Engineer: The target is a metal-sulfur cluster assembly factor from Bacteroidota, possibly a single domain of it: METKAPDTLERVLETLKYIIDPEIGINIVDLGLVYKVTAEEERIYIELTLTTKGCPMSGTITTATQQILKRMFPTHGIEVELVWWPMWSPELITDEGRRQLDKM

The starting binder is a nanobody, numbered sequentially along its chain: QVQLVESGGGLVQVGGSLRLSCVVSGSISIIGPMGWYRQAPGKRREMVADIAINGAAIYAGSVKGRFTISRDNAKKTSYLQMNNVKPEDTGVYYCRLSGRDSYWGQGTQVTVSS

This is the structural model for those sequences.
Amino acid sequence: METKAPDTLERVLETLKYIIDPEIGINIVDLGLVYKVTAEEERIYIELTLTTKGCPMSGTITTATQQILKRMFPTHGIEVELVWWPMWSPELITDEGRRQLDKM
Amino acid sequence: QVQLVESGGGLVQVGGSLRLSCVVSGSISIIGPMGWYRQAPGKRREMVADIAINGAAIYAGSVKGRFTISRDNAKKTSYLQMNNVKPEDTGVYYCRLSGRDSYWGQGTQVTVSS
């Protein structure tokens, strides 16, 4: 086992970069919406937040997250939970996310 | 089972540098917000720095410009680079993996001597 293939957590994070917040236009990883990823042999658990509580897009983002992860990780049960603590703030946007926002 | 193990503590002279590491291990693979906290004798544990999964970092005012938190998600490791250390930086440094459930390391001692 000398090769180091990307583990499940790395693959999950790369997969989540395909999910775009439809109001902001930035992927949810660079926007800082992914708070926690847990991988077990048969389970992946995701804690997500949103830029505002009560956002009508909450169901869209959580459903998209569940659907893409079920497709990419068919042997795992997928759980996605919305959490609100700590509160999201713009400081959680990566430099890459900020560069993309500047181009808008 | 999730375990956090800090390393890199020790004695450092005022104005010197030290690098702390925290490795997350165990039967459950987790990536989440990680932070460094410190506690001096007789004082409350205080936040030093936090880093999000995506690398965005937040610092206590007393360490801004001197300390840098970073992470390597592939190694499940967080680092705290301590530069220009001061006597008030002395204490036990704890790594934290945050979330709905929090995990703490056992701590590593940093002692700043003049």
């Amino acid at each position: 086992m000398e090769t180091k293939a990307p583990d499940t957590l790395e693959r999950v994070l790369e997969t989540l970069k395909y999910i775009i917040d439809p109001e902001i236009g930035i992927n949810i990883v660079d926007l800082g919406l992914v708070y926690k990823v847990t991988a077990e042999e048969e389970r992946i658990y995701i804690e997500l937040t949103l830029t505002t509580k009560g956002c009508p897009m909450s169901g869209t983002i959580t459903t998209a997250t569940q659907q893409i992860l079920k497709r990419m990780f068919p042997t795992h049960g997928i759980e996605v939970e919305l959490v609100w603590w700590p509160m999201w703030s713009p400081e959680l946007i990566t430099d890459e996310g900020r560069r993309q926002l500047d181009k808008m | 089972q999730v375990q956090l193990v800090e390393s890199g503590g020790g004695l450092v002279q005022v104005g010197g540098s030290l690098r702390l590491s925290c490795v997350v291990s165990g039967s459950i693979s987790i990536i989440g917000p990680m932070g460094w906290y410190r506690q001096a004798p007789g004082k409350r544990r205080e936040m030093v720095a936090d880093i999000a999964i995506n690398g965005a970092a937040i610092y206590a005012g007393s360490v801004k410009g001197r300390f840098t938190i970073s992470r390597d998600n592939a190694k499940k490791t967080s680092y705290l680079q301590m530069n220009n250390v001061k006597p008030e930086d002395t204490g036990v440094y704890y790594c934290r993996l945050s979330g709905r459930d929090s995990y703490w390391g056992q701590g590593t001692q940093v002692t700043v001597s003049s």

Where does it sit?

Analyst: All structures here are modelled, and every verdict on binding is a prediction from a computed interface score, not a measurement. The binder's CDR1 runs along the target strand from Tyr35 to Ala39, beside helical Leu9. CDR2 reaches the target's Leu13, Val29 and Leu92, while CDR3 meets its Lys36 and Glu81.

Engineer: Each candidate is compared with the incumbent, the best design so far. What does Ser98Tyr do in CDR3?

Analyst: It comes out behind in the prediction. Serine only grazes the target's Lys36, and with tyrosine the model finds no reliable binding arrangement. The ring may be too bulky here.

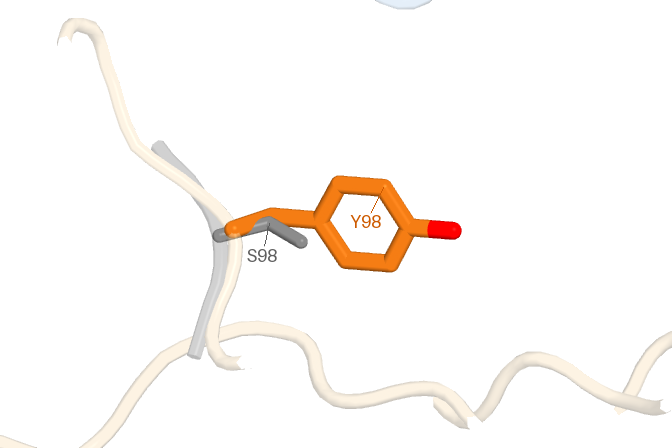
Ser98Tyr has no target residue near enough to draw; close-ups show the old side chain gray, the new one orange and target residues blue. In every panel, a dashed line is a polar contact in that particular model; a bond that most other predictions lack is treated as absent in the text.

Engineer: And Ser29Asn, in CDR1?

Analyst: Predicted binding is essentially unchanged. Like serine, asparagine rests against the target's Leu9 and forms a backbone hydrogen bond with Ala39. It adds packing against Ala39, while binder Ile30 loses target Thr38. The starting design stays.

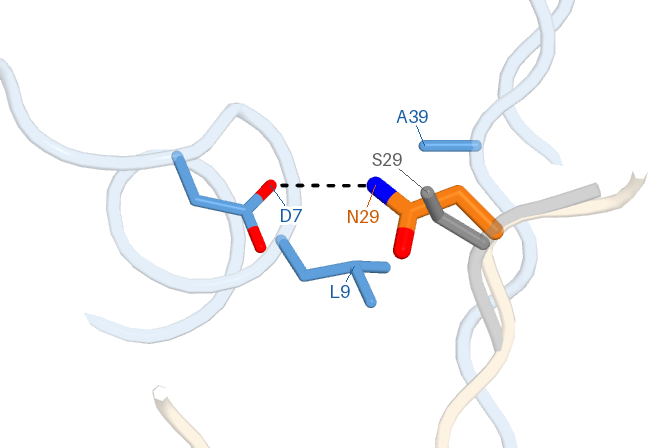
Ser29Asn with target Asp7, Leu9 and Ala39.

Engineer: What about Ser29Val?

Analyst: The predicted effect is negative. Serine's contacts with target Leu9 and Ala39 give way to an uncertain placement of the binder. A branched, nonpolar side chain may suit this spot less than a polar one.

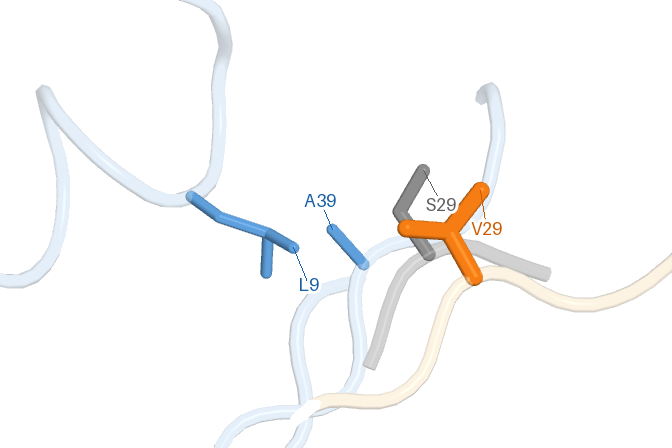
Ser29Val beside the target's Leu9 and Ala39.

Engineer: How does Ser29Phe fare?

Analyst: It is expected to be a weaker binder. Again no dependable complex emerges, so there are no new contacts to interpret. Having the target's Leu9 nearby apparently isn't enough to make a hydrophobic residue welcome.

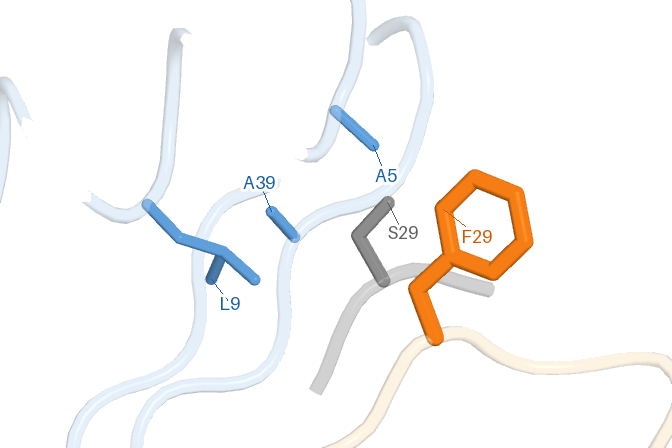
Ser29Phe with target Ala5, Leu9 and Ala39.

Engineer: What happens with Asn54Leu in CDR2?

Analyst: Predicted binding is reduced. Asparagine hydrogen-bonds to the backbone of target Val29 and Leu92 and lies against Val29 and Thr94. Leucine's side chain cannot make such bonds, which probably explains why the model can't place this candidate with confidence.

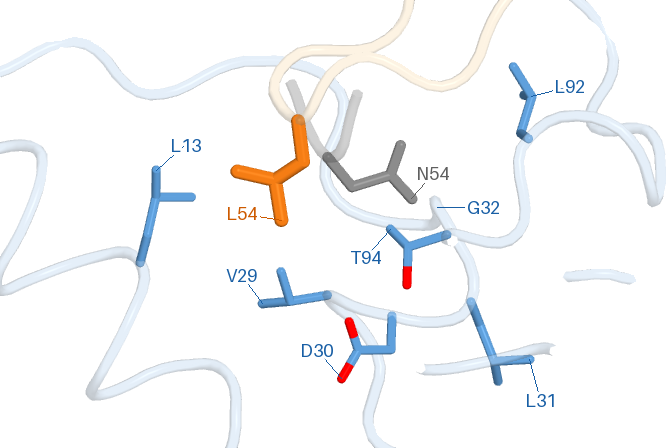
Asn54Leu among target residues including Val29, Leu92 and Thr94.

Engineer: Back in CDR1, what of Pro33Gly?

Analyst: It comes out far ahead in the prediction and becomes the incumbent. Proline leans on the target's Tyr35, whereas glycine forms a backbone hydrogen bond with it. Proline has no backbone NH to donate, so replacing it plausibly extends the pairing with the target strand. Binder Ile31 also gains packing against target Val37, though Ile30 loses Thr38.

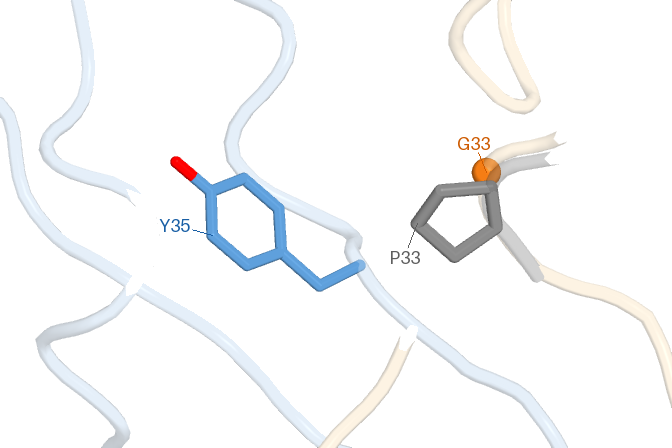
Pro33Gly next to the target's Tyr35.

Engineer: With that glycine in place, what does Ser29Asp do?

Analyst: It is superior by the score and is carried forward. Aspartate keeps serine's packing against target Leu9 and Ala39 and the backbone bond to Ala39. It also brings a negative charge near the target's Asp7, normally unfavorable, so the contacts don't explain the gain.

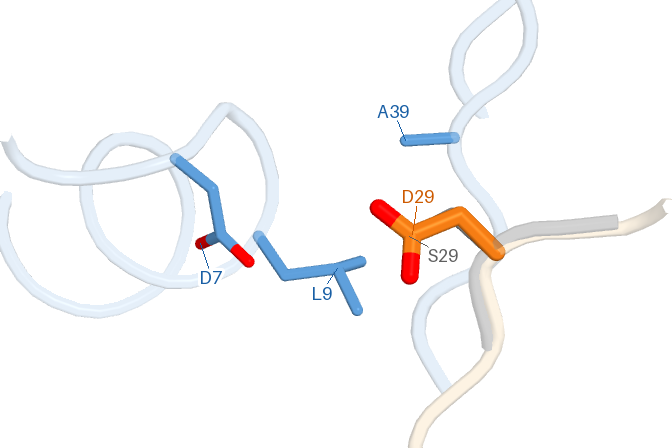
Ser29Asp with target Asp7, Leu9 and Ala39.

Engineer: What about Arg100Leu in CDR3?

Analyst: The predicted effect is strongly negative. Arginine forms a salt bridge with target Glu81, and its backbone hydrogen-bonds to Glu47. With leucine the binder has no trustworthy placement, suggesting that this acidic patch needs a positive partner.

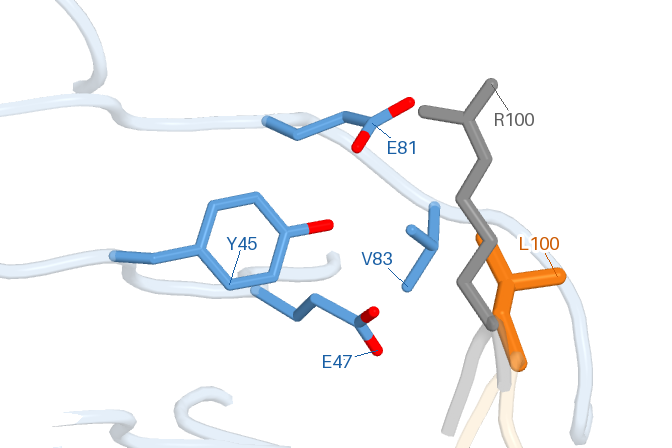
Arg100Leu facing target Tyr45, Glu47, Glu81 and Val83.

Engineer: And Ile30Val in CDR1?

Analyst: It comes out about level in the prediction. The shorter valine touches the target's Lys36 just as isoleucine does. A salt bridge from binder Lys76 to target Asp7 disappears with no clear net cost. Isoleucine stays.

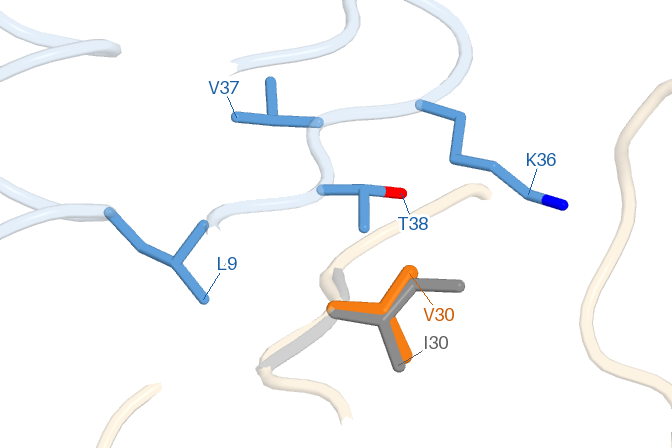
Ile30Val with target Leu9, Lys36, Val37 and Thr38.

Engineer: How does Ile53Leu do in CDR2?

Analyst: It is inferior by the score. Isoleucine nestles against target Leu13, Val34, Tyr35 and Lys36. Leucine keeps only Leu13 and Lys36, and binder Ile31 loses target Val37. The two are isomers, so the position of the branch seems to matter.

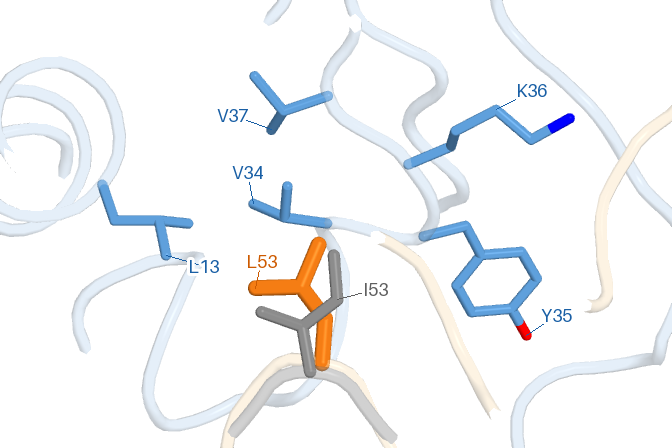
Ile53Leu with target Leu13 and the stretch from Val34 to Val37.

Engineer: What does Ala56Asn do in the same loop?

Analyst: Predicted binding is about the same, so alanine stays. Asparagine preserves the contact with target Leu92 and adds hydrogen bonds to the backbone of Glu91 and Ile93, while binder Arg96 meets target Trp85. Losses may offset this: binder Ile53, Asn54 and Lys76 give up packing with target Lys36, packing with Val29 and the Asp7 salt bridge, respectively.

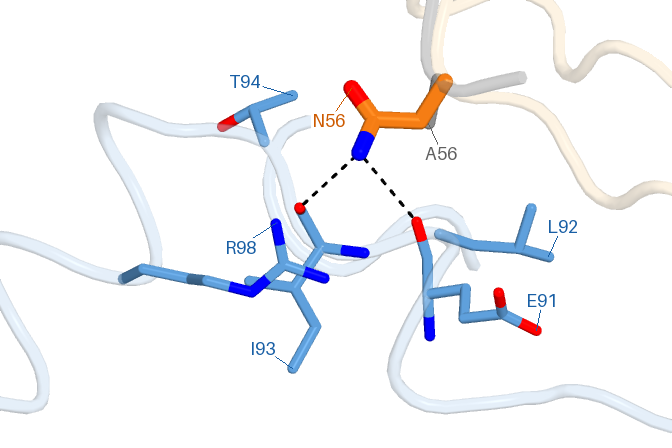
Ala56Asn near target Glu91, Leu92, Ile93 and Thr94.

Engineer: What about Gly33Tyr in CDR1?

Analyst: It is expected to be a much stronger binder and takes over as incumbent. Tyrosine retains glycine's backbone bond to target Tyr35 and lays its ring against Tyr35, Pro86 and Leu92. Binder Ser98 now reaches Pro86 too. The ring likely covers a hydrophobic surface that glycine leaves bare.

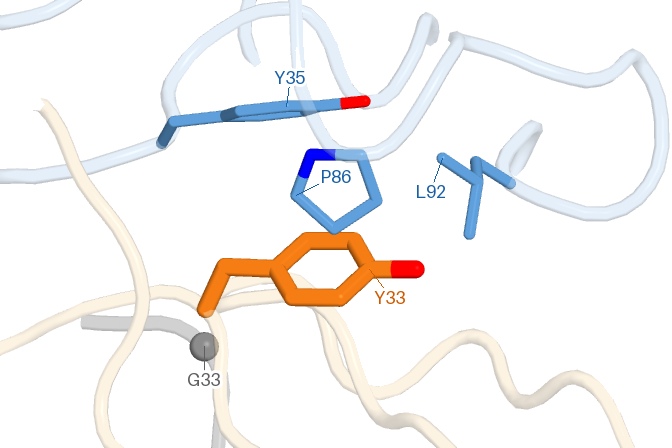
Gly33Tyr with the target's Tyr35, Pro86 and Leu92.

Engineer: On that background, how does Asp29Gln compare?

Analyst: The predicted effect is roughly neutral. Glutamine removes the like charge near target Asp7 and keeps the Leu9 contact and the Ala39 backbone bond, but loses packing against Ala39. Relieving the repulsion brings no evident net benefit, and aspartate remains.

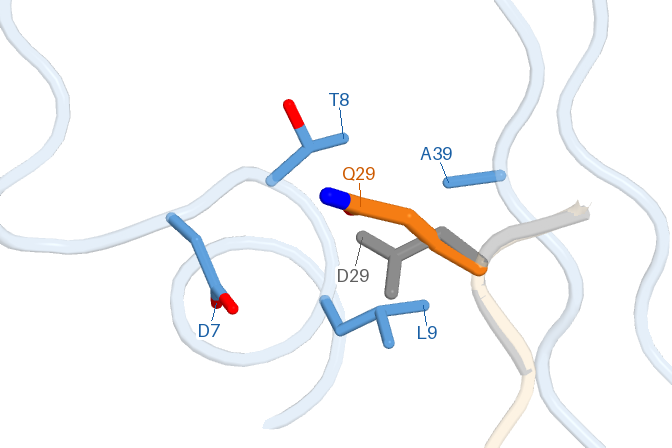
Asp29Gln with target Asp7, Thr8, Leu9 and Ala39.

Engineer: And Ile30Leu next door?

Analyst: It ties, more or less, with the incumbent by the score. Leucine gives up the target's Lys36 and merely brushes Leu9, Val37 and Thr38. Together with the valine result, that suggests this side chain contributes little. Isoleucine is kept.

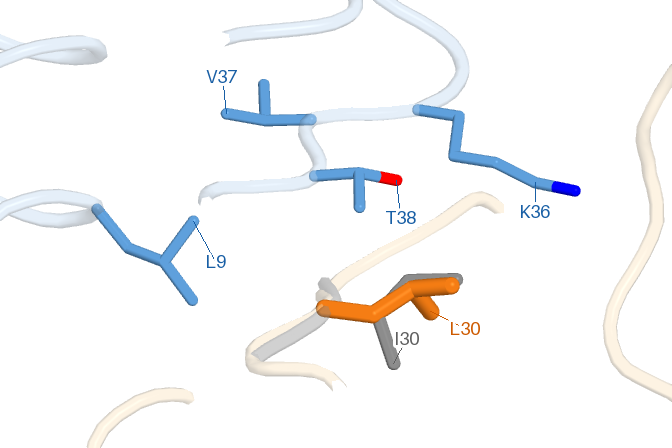
Ile30Leu beside target Leu9, Lys36, Val37 and Thr38.

Engineer: What happens with Ala56Tyr in CDR2?

Analyst: It comes out far behind in the prediction. Where alanine touches only target Leu92, tyrosine also reaches Ile93, Thr94 and Asp95, hydrogen-bonding to Asp95's side chain and backbone. Those contacts don't account for the drop. Accommodating so large a residue might strain the fit.

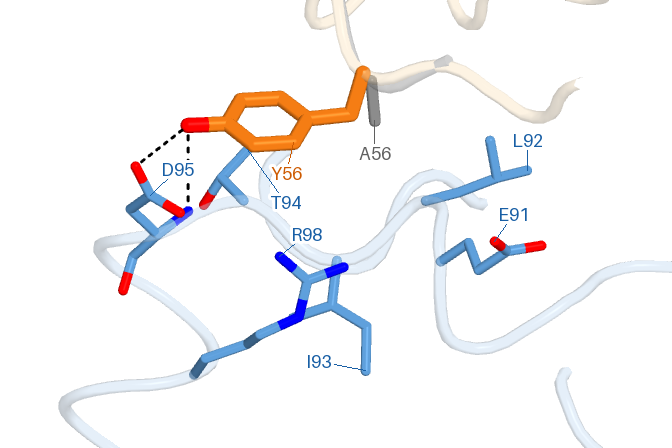
Ala56Tyr along the target stretch from Glu91 to Asp95.

Engineer: What of Ile31Ala in CDR1?

Analyst: Predicted binding is reduced. The backbone bond to target Val37 survives, but alanine loses isoleucine's packing against Leu9, Leu13 and Val37. A methyl group is probably too small to fill that hydrophobic patch.

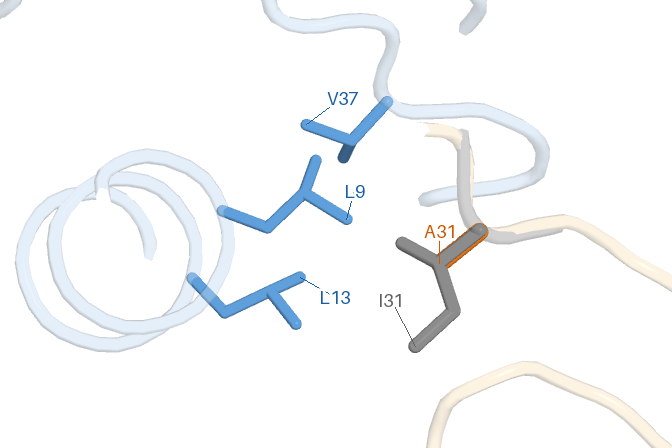
Ile31Ala facing the target's Leu9, Leu13 and Val37.

Engineer: How does Ile53Met fare in CDR2?

Analyst: The predicted effect is negative. Methionine keeps target Leu13, Val34, Tyr35 and Lys36 and adds Val37, so lost contacts aren't the cause. Since leucine also falls short, the site may prefer isoleucine's stiffer shape, branched close to the backbone.

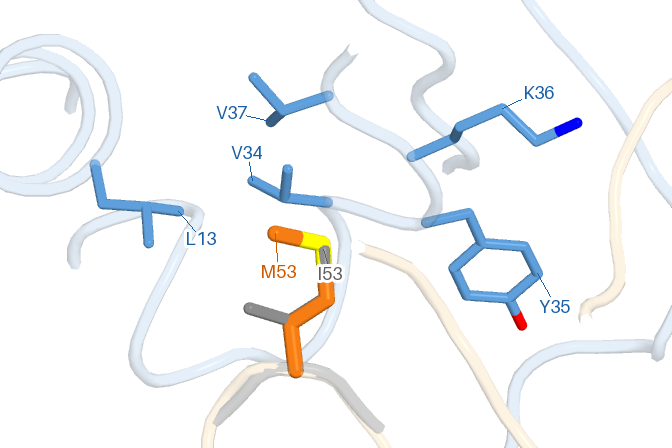
Ile53Met with target Leu13, Val34, Tyr35, Lys36 and Val37.

Engineer: And Ile28Val in CDR1?

Analyst: Predicted binding is effectively unchanged. Isoleucine only skims target Thr38, while valine settles against Thr38 and Glu40. Contacts at this margin of the site seem to count for little, and the incumbent stands.

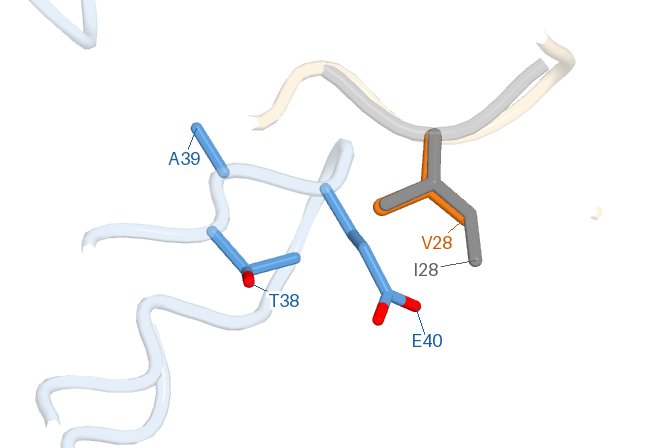
Ile28Val near target Thr38, Ala39 and Glu40.

Engineer: What does Ile31Val do?

Analyst: It is about equal by the score and isn't adopted. Valine keeps the backbone bond to target Val37 and the packing against Leu9, though it no longer packs against Leu13 or Val37. Unlike alanine, it apparently retains enough hydrophobic bulk.

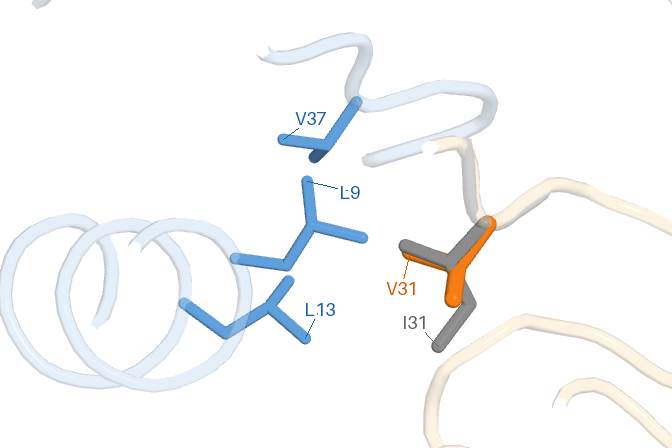
Ile31Val with target Leu9, Leu13 and Val37.

Engineer: Which design is best overall?

Analyst: The one carrying Ser29Asp/Pro33Tyr, with the tyrosine reached by way of glycine. It comes out far ahead of the start in the prediction, and its interface is modelled with confidence.

Its sequence is: QVQLVESGGGLVQVGGSLRLSCVVSGSIDIIGYMGWYRQAPGKRREMVADIAINGAAIYAGSVKGRFTISRDNAKKTSYLQMNNVKPEDTGVYYCRLSGRDSYWGQGTQVTVSS

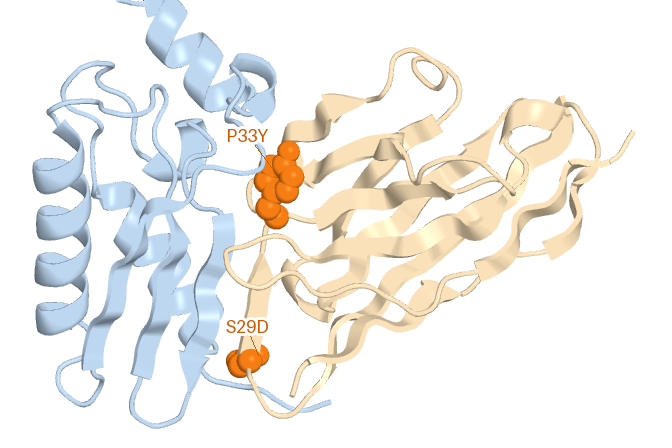
The whole final complex, with the target pale blue, the binder pale orange and the side chains that differ from the start as orange spheres.

Engineer: So what does this target want from a binder?

Analyst: The predictions favor a CDR1 whose backbone pairs with the target strand, binder positions 29, 31 and 33 bonding to target Ala39, Val37 and Tyr35. Binder position 33 does best with tyrosine, which offers both a backbone NH and a ring for target Tyr35, Pro86 and Leu92. Position 31 needs hydrophobic bulk near target Leu9, from isoleucine or valine. Position 29 prefers a polar residue, with aspartate and glutamine about equal.

Elsewhere on the binder, the predictions favor isoleucine at 53 against target Leu13 and the strand, asparagine at 54 for hydrogen bonds to the target backbone, a small residue at 56, and arginine at 100 opposite target Glu81. Binder positions 28 and 30 tolerate the conservative swaps tried.

They disfavor valine or phenylalanine at binder position 29, alanine at 31, proline at 33, leucine or methionine at 53, leucine in place of Asn54 or Arg100, and tyrosine at 56 or 98. Extra contacts alone do not reliably improve predicted binding.